The starting design was an antibody Fv lying across the strands and neighbouring helices of a membrane protein from Streptomyces finlayi. Nothing was measured: all structures and outcomes were computed.

Target: MPVVLTVFITALQAALWGYARNLAQSAAREGVTAGRMYGAGPGAGAAQARSVLKRRAGTNLTGHAVSTAGSSPNLIRITVTGRAQSLVPGIPDWPVTAQASGEVERWTVPQ

Starting design: VH: EVQLVESGGGLVQPGGSLRLSCSASGFTFDDYDMHWVRQVPGKGLVWISFTSADGSETAYADSVRGRFIISRDNAKNTLYLEMNNLRGEDTAVYYCARIDPEGGDWGQGTLVTVSS VL: DIQLTQSPDSLAVSLGERATINCKSSQSLSDIYSGKSMLNWYQQRPGQPPRLLIHWGSTRASGVPDRFSGSGFGTDFTLTITSLQAEDVAIYYCQQLDDNRATFGQGTKLEIK

In silico complex, binder last:
Amino acid sequence: MPVVLTVFITALQAALWGYARNLAQSAAREGVTAGRMYGAGPGAGAAQARSVLKRRAGTNLTGHAVSTAGSSPNLIRITVTGRAQSLVPGIPDWPVTAQASGEVERWTVPQ
Amino acid sequence: EVQLVESGGGLVQPGGSLRLSCSASGFTFDDYDMHWVRQVPGKGLVWISFTSADGSETAYADSVRGRFIISRDNAKNTLYLEMNNLRGEDTAVYYCARIDPEGGDWGQGTLVTVSS
Amino acid sequence: DIQLTQSPDSLAVSLGERATINCKSSQSLSDIYSGKSMLNWYQQRPGQPPRLLIHWGSTRASGVPDRFSGSGFGTDFTLTITSLQAEDVAIYYCQQLDDNRATFGQGTKLEIK
């Protein structure tokens, strides 16, 4: 019984961590998609990433922050940080970092 | 190059108010989150407040919540800190900072002294 | 809130020698998958604003000499300064960011012995 419960809690914890990581990565990618559009920029990307987090994070990804550092006129880089929920009493929530980048869309063919 | 220049510091009486400004140049201001950090002379750095790149989100340290108001005017590339009901413990150098998970750039600071 | 505690509060080190500054956080700052740690190191010389030295736990910022290095994982982080020079006299801070809130260590004053 203790072994079965431990295996179950460990599996569930891994699933929650993976879900939180996927949320952070999705937010970062959607941020890049928004920010790389012609005329948009890193700030628009960050706003989109924050919007995704507000809608989807809930208790699964907490303490989240969005960074545009490393962005340039030609490159959008969005970093999302946060913490995944821990199911184990006494163990703090796990840090999660996700990053995405993309080149700014240009007026060129086939671009 | 990134430049952040704070202004508006000075001497004020307890219970008084003061508004700090930070003029930004050398980067696209509205692409970045902004922070205020203070430092009592001879002491360490203490985070005060945050505003998101578009100004839609804010956060405050517990010591200033309800008394300080952060805002930004992206058309003027300027960050603000409105400080109300000032106390002696608010005496510090106030820095405007561009902070994110990779660290950031800081202004030179402006001194606020709260003294009766 | 995540607390950062530095040690020592001050140290004096001879020119050319090694200085070691520790920063301990109340919670892990490290993503096991990426290997990245959300911890930065700053240098503040007298009368100047802070200057970024190390970001992501171990990556030197642009223009920072090789004698500065950061290491650590989880809750324990170290800034190491080798071949100490006179211009390294400063206060050093560690910093983390969580929920858009930055937290700094109390600072470590480095002096020449």
């Amino acid at each position: 019984m203790p072994v079965v419960l431990t295996v179950f809690i460990t599996a569930l914890q891994a699933a929650l961590w993976g879900y939180a990581r996927n949320l952070a990565q999705s937010a970062a990618r959607e941020g890049v998609t928004a920010g790389r559009m012609y005329g948009a920029g890193p700030g628009a990307g960050a706003a989109q990433a924050r919007s995704v987090l507000k809608r989807r994070a809930g208790t699964n990804l907490t303490g989240h922050a969005v960074s545009t550092a490393g962005s340039s006129p030609n490159l959008i880089r969005i970093t999302v940080t946060g913490r995944a929920q821990s199911l184990v009493p006494g163990i703090p929530d796990w840090p999660v970092t996700a990053q995405a980048s993309g080149e700014v869309e240009r007026w060129t063919v086939p671009q | 190059e990134v430049q952040l220049v704070e202004s508006g510091g000075g001497l004020v009486q307890p219970g008084g108010s003061l508004r700090l400004s930070c003029s930004a140049s050398g980067f696209t201001f509205d692409d970045y989150d902004m922070h205020w950090v203070r430092q009592v002379p001879g002491k360490g750095l203490v985070w005060i407040s945050f505003t998101s790149a578009d100004g839609s989100e804010t956060a405050y340290a517990d010591s200033v919540r309800g008394r300080f108001i952060i805002s930004r005017d992206n058309a003027k590339n300027t960050l603000y800190l409105e400080m109300n009901n000032l106390r002696g413990e608010d005496t510090a150098v106030y820095y405007c900072a561009r902070i994110d998970p990779e660290g950031g750039d800081w202004g030179q600071g402006t001194l606020v002294t709260v003294s009766s | 809130d995540i607390q950062l505690t530095q040690s020592p509060d001050s140290l004096a080190v001879s020119l050319g020698e090694r200085a070691t500054i520790n920063c301990k956080s109340s919670q892990s700052l490290s993503d096991i998958y990426s290997g990245k740690s959300m911890l930065n190191w700053y240098q503040q010389r007298p009368g100047q604003p802070p200057r970024l030295l190390i970001h992501w736990g171990s990556t030197r910022a642009s223009g920072v000499p090789d004698r500065f290095s950061g290491s650590g994982f989880g809750t324990d982080f170290t800034l190491t300064i080798t071949s100490l020079q006179a211009e390294d006299v400063a206060i050093y801070y560690c910093q983390q960011l969580d929920d858009n809130r930055a937290t700094f260590g109390q600072g470590t004053k480095l002096e020449i012995k």

Numbering ran sequentially along each chain. Acidic binder residues formed salt bridges around the site: heavy-chain Asp33, Glu57 and Glu102 with target Arg50, Lys54 and Arg77, and light-chain Asp31 and Asp98 with target Arg21 and Arg83. Heavy-chain Pro101 rested on target strand residues Ser67 and Thr81. Each candidate was compared with the best design so far, called the reference.

The first candidate, with glutamate in place of light-chain Asp31 and aspartate in place of light-chain Asn100, was predicted to bind worse. Asp31 had engaged target Arg21, Val96 and the Thr97 backbone, while Asn100 had touched target Ala65. No reliable pose emerged, so the cause remained unclear.

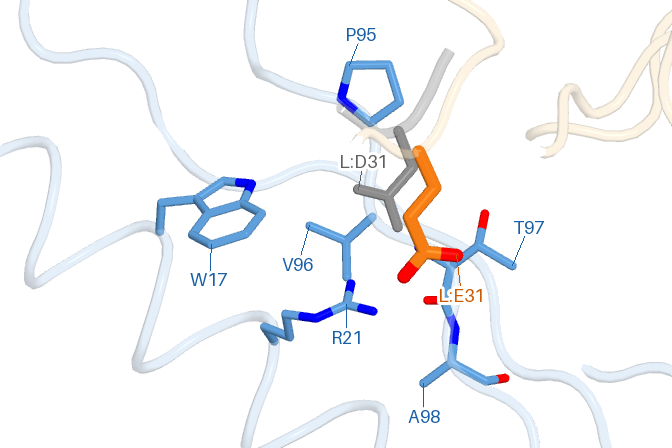
Glutamate (orange) in place of light-chain Asp31 (gray), overlaid on the reference pose beside target Arg21, Val96 and Thr97 (blue). Dashes in these pictures mark polar contacts in a single prediction; some don't hold up in repeat predictions, and the text doesn't count them.

With tryptophan in place of light-chain Asp98, predicted affinity fell sharply. This candidate could not be placed confidently either. Exchanging the charge partner of target Arg83 for a bulky, neutral ring may have both removed an attraction and crowded the site.

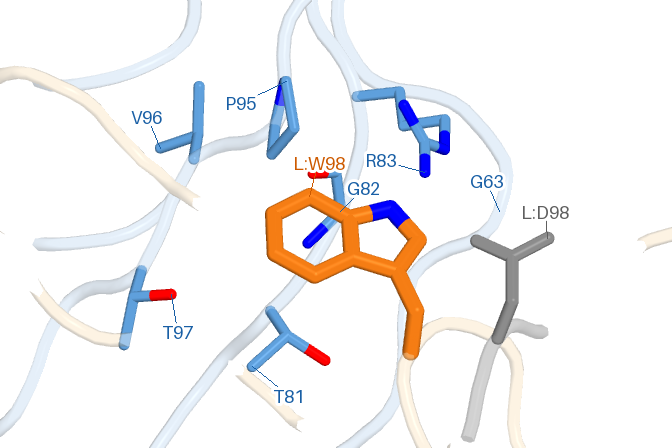
Tryptophan in place of light-chain Asp98, overlaid on the reference pose near target Arg83.

Tryptophan in place of heavy-chain Asp31, together with asparagine in place of heavy-chain Pro101, gave a better predicted binder and a new reference. Trp31 gave up a hydrogen bond to target Gly43, kept the contacts with Pro42 and Thr68, and spread onto Ser71, Ser72 and Pro73. Asn101 only grazed target Thr81, which light-chain Met38 now contacted. Aromatic rings stack well against proline, making tryptophan the likelier contributor, though neither mutation was isolated.

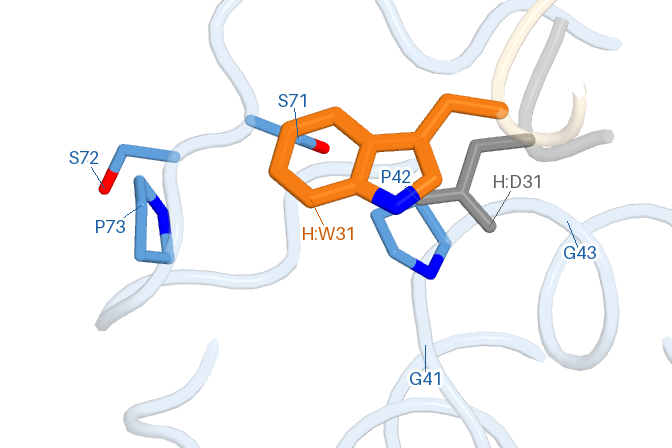
Tryptophan in place of heavy-chain Asp31, with target Pro42, Ser71, Ser72 and Pro73.

Leucine in place of heavy-chain Asn101 raised predicted affinity and was carried forward. It lay across target Ser67, Thr79 and Thr81, while light-chain Met38 lost its contact with Thr81. Threonines carry methyl groups, which probably explains why this polar-looking strand surface suited a hydrophobic side chain.

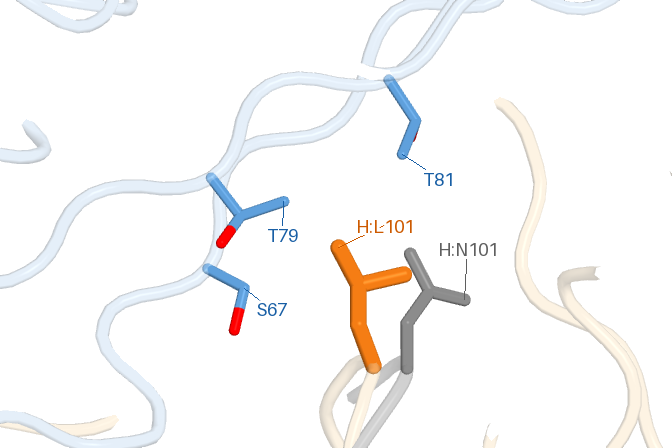
Leucine in place of heavy-chain Asn101, with target Ser67, Thr79 and Thr81.

A candidate with leucine in place of heavy-chain Glu102 and glycine in place of light-chain Tyr33 was a poorer predicted binder. Leu102 still touched target Ala69 but could not pair with Arg77. Gly33 lost the ring's packing against target Trp17 and scarcely reached Arg21. Either loss could have mattered.

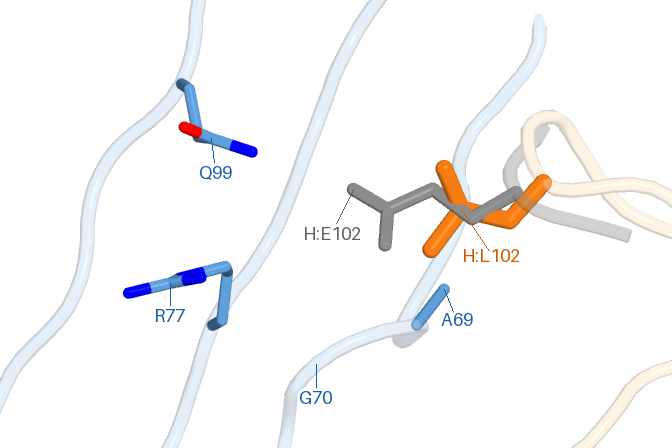
Leucine in place of heavy-chain Glu102, near target Ala69 and Arg77.

Glutamine in place of heavy-chain Glu102, on its own, lowered predicted affinity. The similarly sized amide kept the contact with target Ala69 but lost the Arg77 salt bridge, suggesting that the negative charge was useful here.

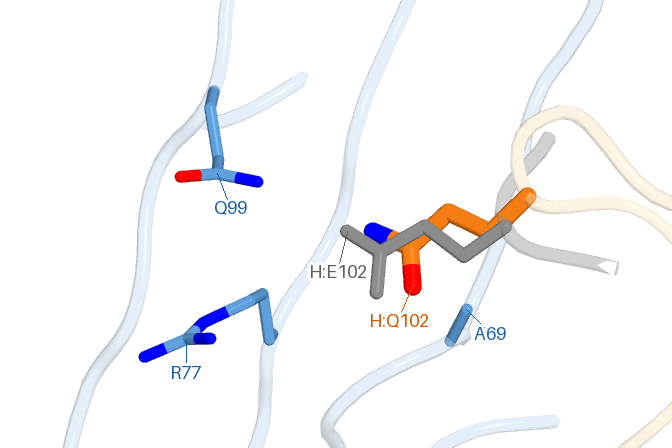
Glutamine in place of heavy-chain Glu102, near target Ala69 and Arg77.

With aspartate in place of both heavy-chain Trp31 and Glu102, the next candidate was predicted to bind far worse. Asp102 preserved the salt bridge to target Arg77. Asp31 recovered its hydrogen bond to target Gly43 but left Ser71, Ser72 and Pro73 uncovered. That lost packing seemed the likelier cause, although the shorter acid at 102 may have contributed.

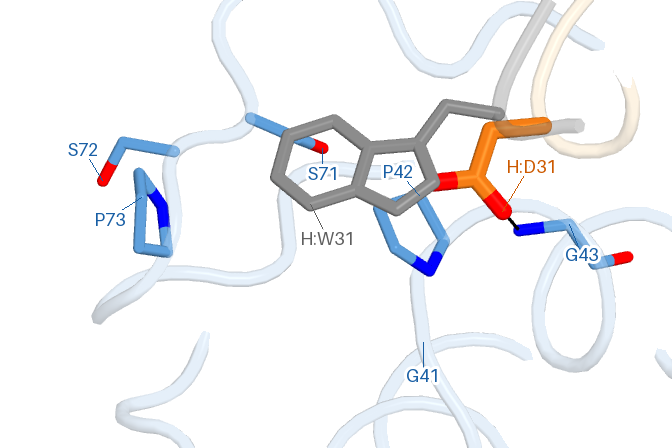
Aspartate in place of heavy-chain Trp31, with target Pro42, Gly43 and Pro73.

Phenylalanine in place of heavy-chain Ser52 and proline in place of heavy-chain Asp54 made a poorer predicted binder. Both original residues had only brushed the target, as did the proline. Phe52 packed against target Arg50, but heavy-chain Glu57 stopped packing against Arg50 and Lys54. The added bulk or the stiffer backbone may have disturbed the loop.

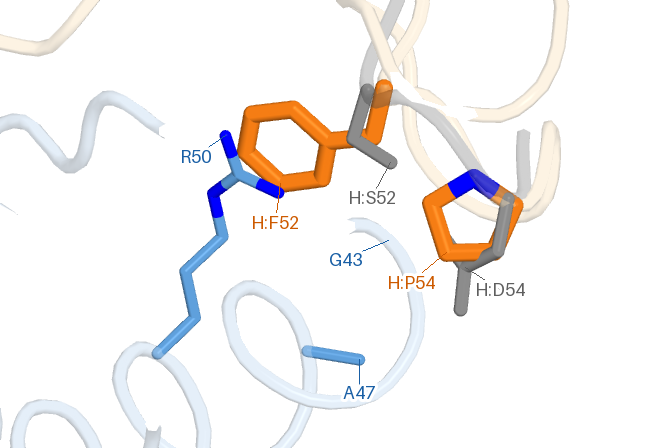
Phenylalanine and proline in place of heavy-chain Ser52 and Asp54, near target Gly43, Ala47 and Arg50.

Arginine in place of light-chain Ile32 left predicted affinity about level, and the reference stood. Isoleucine had leaned on target Trp17 in the reference, whereas arginine found no lasting partner. That contact apparently contributed little.

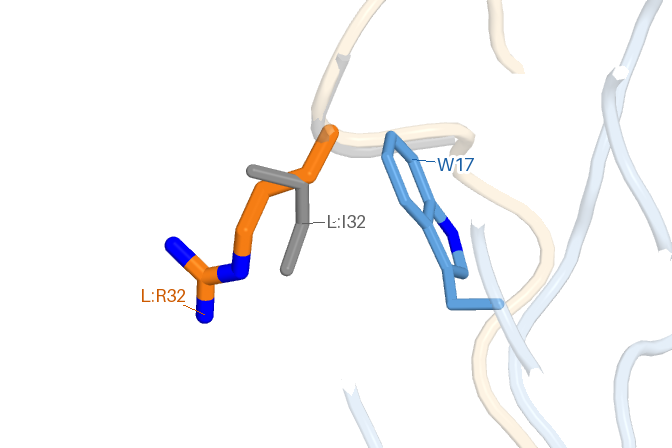
Arginine in place of light-chain Ile32, beside target Trp17.

The candidate with valine in place of light-chain Tyr33 was predicted to bind about as well as the reference and was not kept. Valine lost target Trp17 but, unlike the earlier glycine, still packed against Arg21. The aromatic ring itself therefore seemed dispensable.

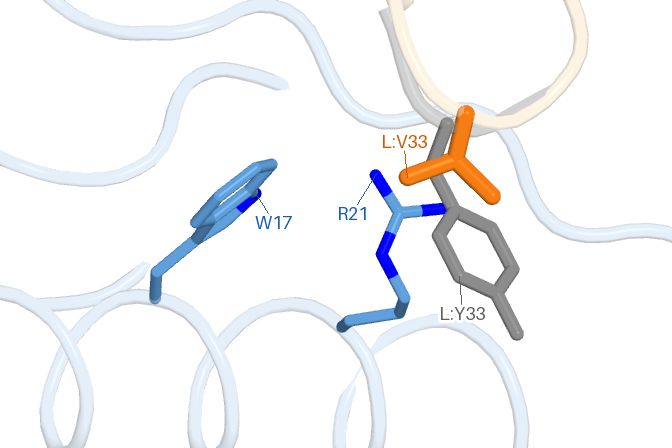
Valine in place of light-chain Tyr33, beside target Trp17 and Arg21.

Aspartate in place of heavy-chain Phe50, with valine in place of heavy-chain Asp54, made little difference to predicted affinity, so the reference remained. Position 50 lost its faint contact with target Arg50, while Val54 settled against target Gly43. Light-chain Asn100 gained a hydrogen bond to target Val66, but light-chain Ser28 lost one to Arg83 and heavy-chain Glu57 lost its packing. Gains and losses may have cancelled.

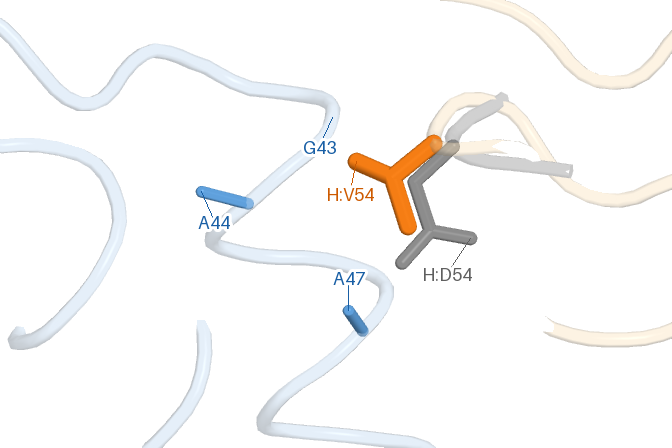
Valine in place of heavy-chain Asp54, near target Gly43 and Ala47.

With tryptophan in place of light-chain Ser28 and histidine in place of light-chain Asp99, predicted affinity fell. Trp28 kept the serine's contacts and added target Pro92, while His99 traded a backbone hydrogen bond with target Gly63 for a bond to the His64 backbone. Light-chain Gln27 and Asp31 lost their packing against target Pro92 and Val96, respectively, so the new contacts may have come at their neighbours' expense.

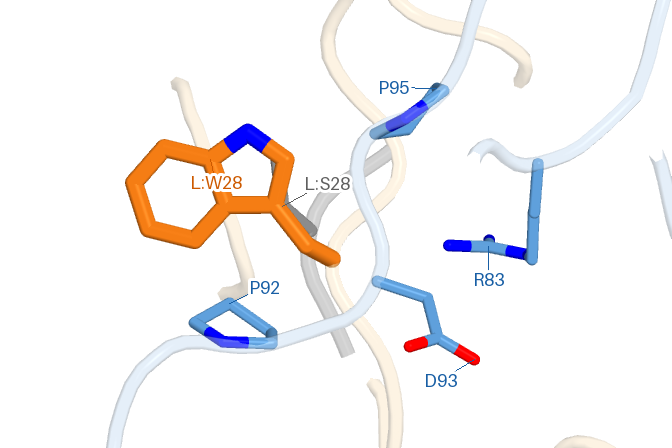
Tryptophan in place of light-chain Ser28, with target Arg83, Pro92 and Pro95.

A candidate with leucine in place of heavy-chain Gly103 and aspartate in place of light-chain Asn100 was predicted to bind better and became the reference. Leu103 reached target Ala69, where glycine had made no stable contact. Asn100 had only skimmed the target, but the aspartate formed a salt bridge with Arg50, packed against Ala65 and hydrogen-bonded to the backbones of His64 and Val66. Heavy-chain Asp100 also regained target Ser67, while heavy-chain Glu57 lost packing. The same light-chain mutation had appeared in the first candidate, casting suspicion on the glutamate at light-chain 31 there, although the backgrounds differed.

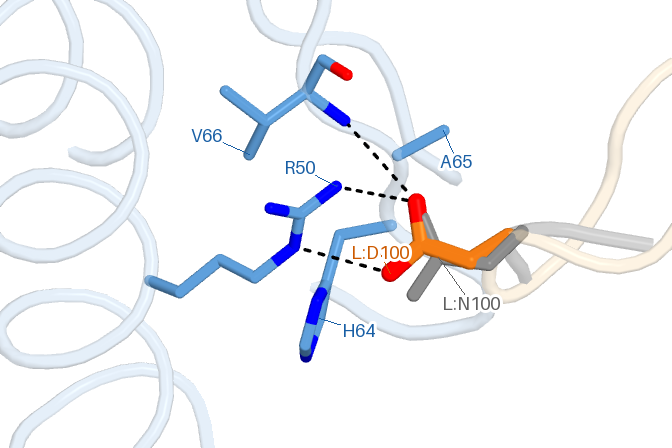
Aspartate in place of light-chain Asn100, with target Arg50, His64, Ala65 and Val66.

Asparagine in place of heavy-chain Leu103 left predicted affinity essentially unchanged, and leucine stayed. Contact with target Ala69 became marginal, and heavy-chain Asp100 lost its hydrogen bond to target Ser67. This tolerance suggested that the preceding gain owed more to light-chain Asp100 than to leucine's packing.

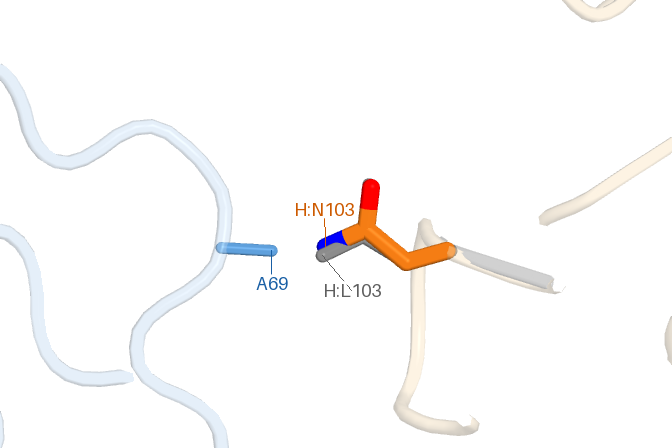
Asparagine in place of heavy-chain Leu103, beside target Ala69.

Leucine in place of heavy-chain Ser52, plus asparagine in place of light-chain Ser30, gave a much poorer predicted binder. Leu52 packed against target Arg50, which serine had hardly reached, and position 30 still only grazed target Pro95. These contacts did not explain so large a drop, though bulk at 52, as with phenylalanine, may have interfered with charge pairing around Arg50.

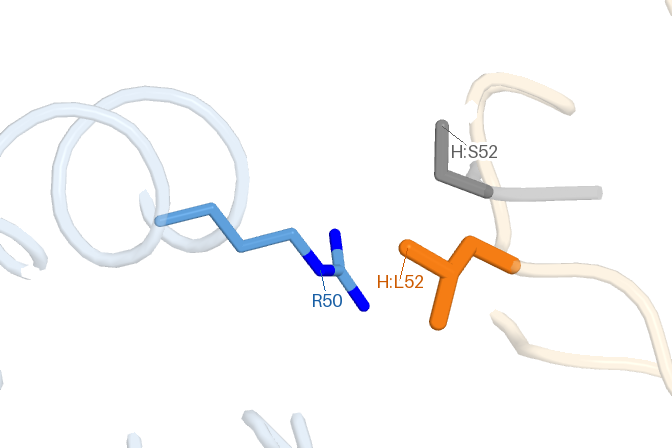
Leucine in place of heavy-chain Ser52, beside target Arg50.

The best design overall carried heavy-chain Trp31, Leu101 and Leu103 with light-chain Asp100. It was predicted to bind far better than the starting design, with a confidently modelled interface.

Final design: VH: EVQLVESGGGLVQPGGSLRLSCSASGFTFDWYDMHWVRQVPGKGLVWISFTSADGSETAYADSVRGRFIISRDNAKNTLYLEMNNLRGEDTAVYYCARIDLELGDWGQGTLVTVSS VL: DIQLTQSPDSLAVSLGERATINCKSSQSLSDIYSGKSMLNWYQQRPGQPPRLLIHWGSTRASGVPDRFSGSGFGTDFTLTITSLQAEDVAIYYCQQLDDDRATFGQGTKLEIK

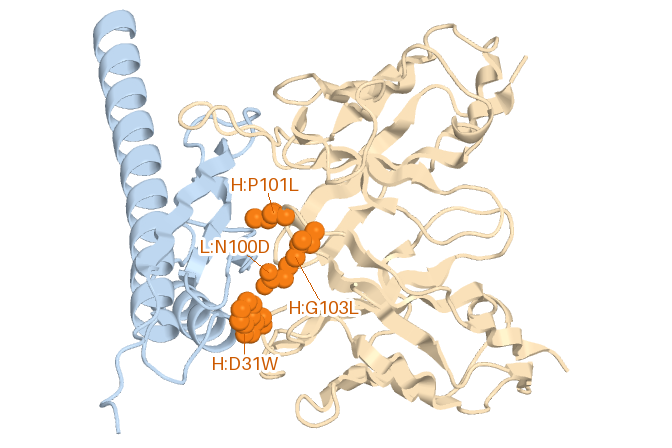
The final complex, with the target pale blue, the binder pale orange and the mutated side chains as orange spheres.

Against this target, the predictions favored a large aromatic at heavy-chain 31, covering target Pro42 and Ser71 to Pro73, and an aliphatic side chain at heavy-chain 101, across target Ser67, Thr79 and Thr81. They also favored aspartate at light-chain 100, facing target Arg50. Of these gains, only that from Leu101 was isolated. Acids were best retained at light-chain 98 and heavy-chain 102, and probably aspartate at light-chain 31, although their salt bridges were absent from the final model. Light-chain 32 and 33 and heavy-chain 103 tolerated some change. The predictions argued against tryptophan at light-chain 98, neutral residues at heavy-chain 102 and, on the weaker evidence of paired mutations, bulk at heavy-chain 52 or light-chain 28.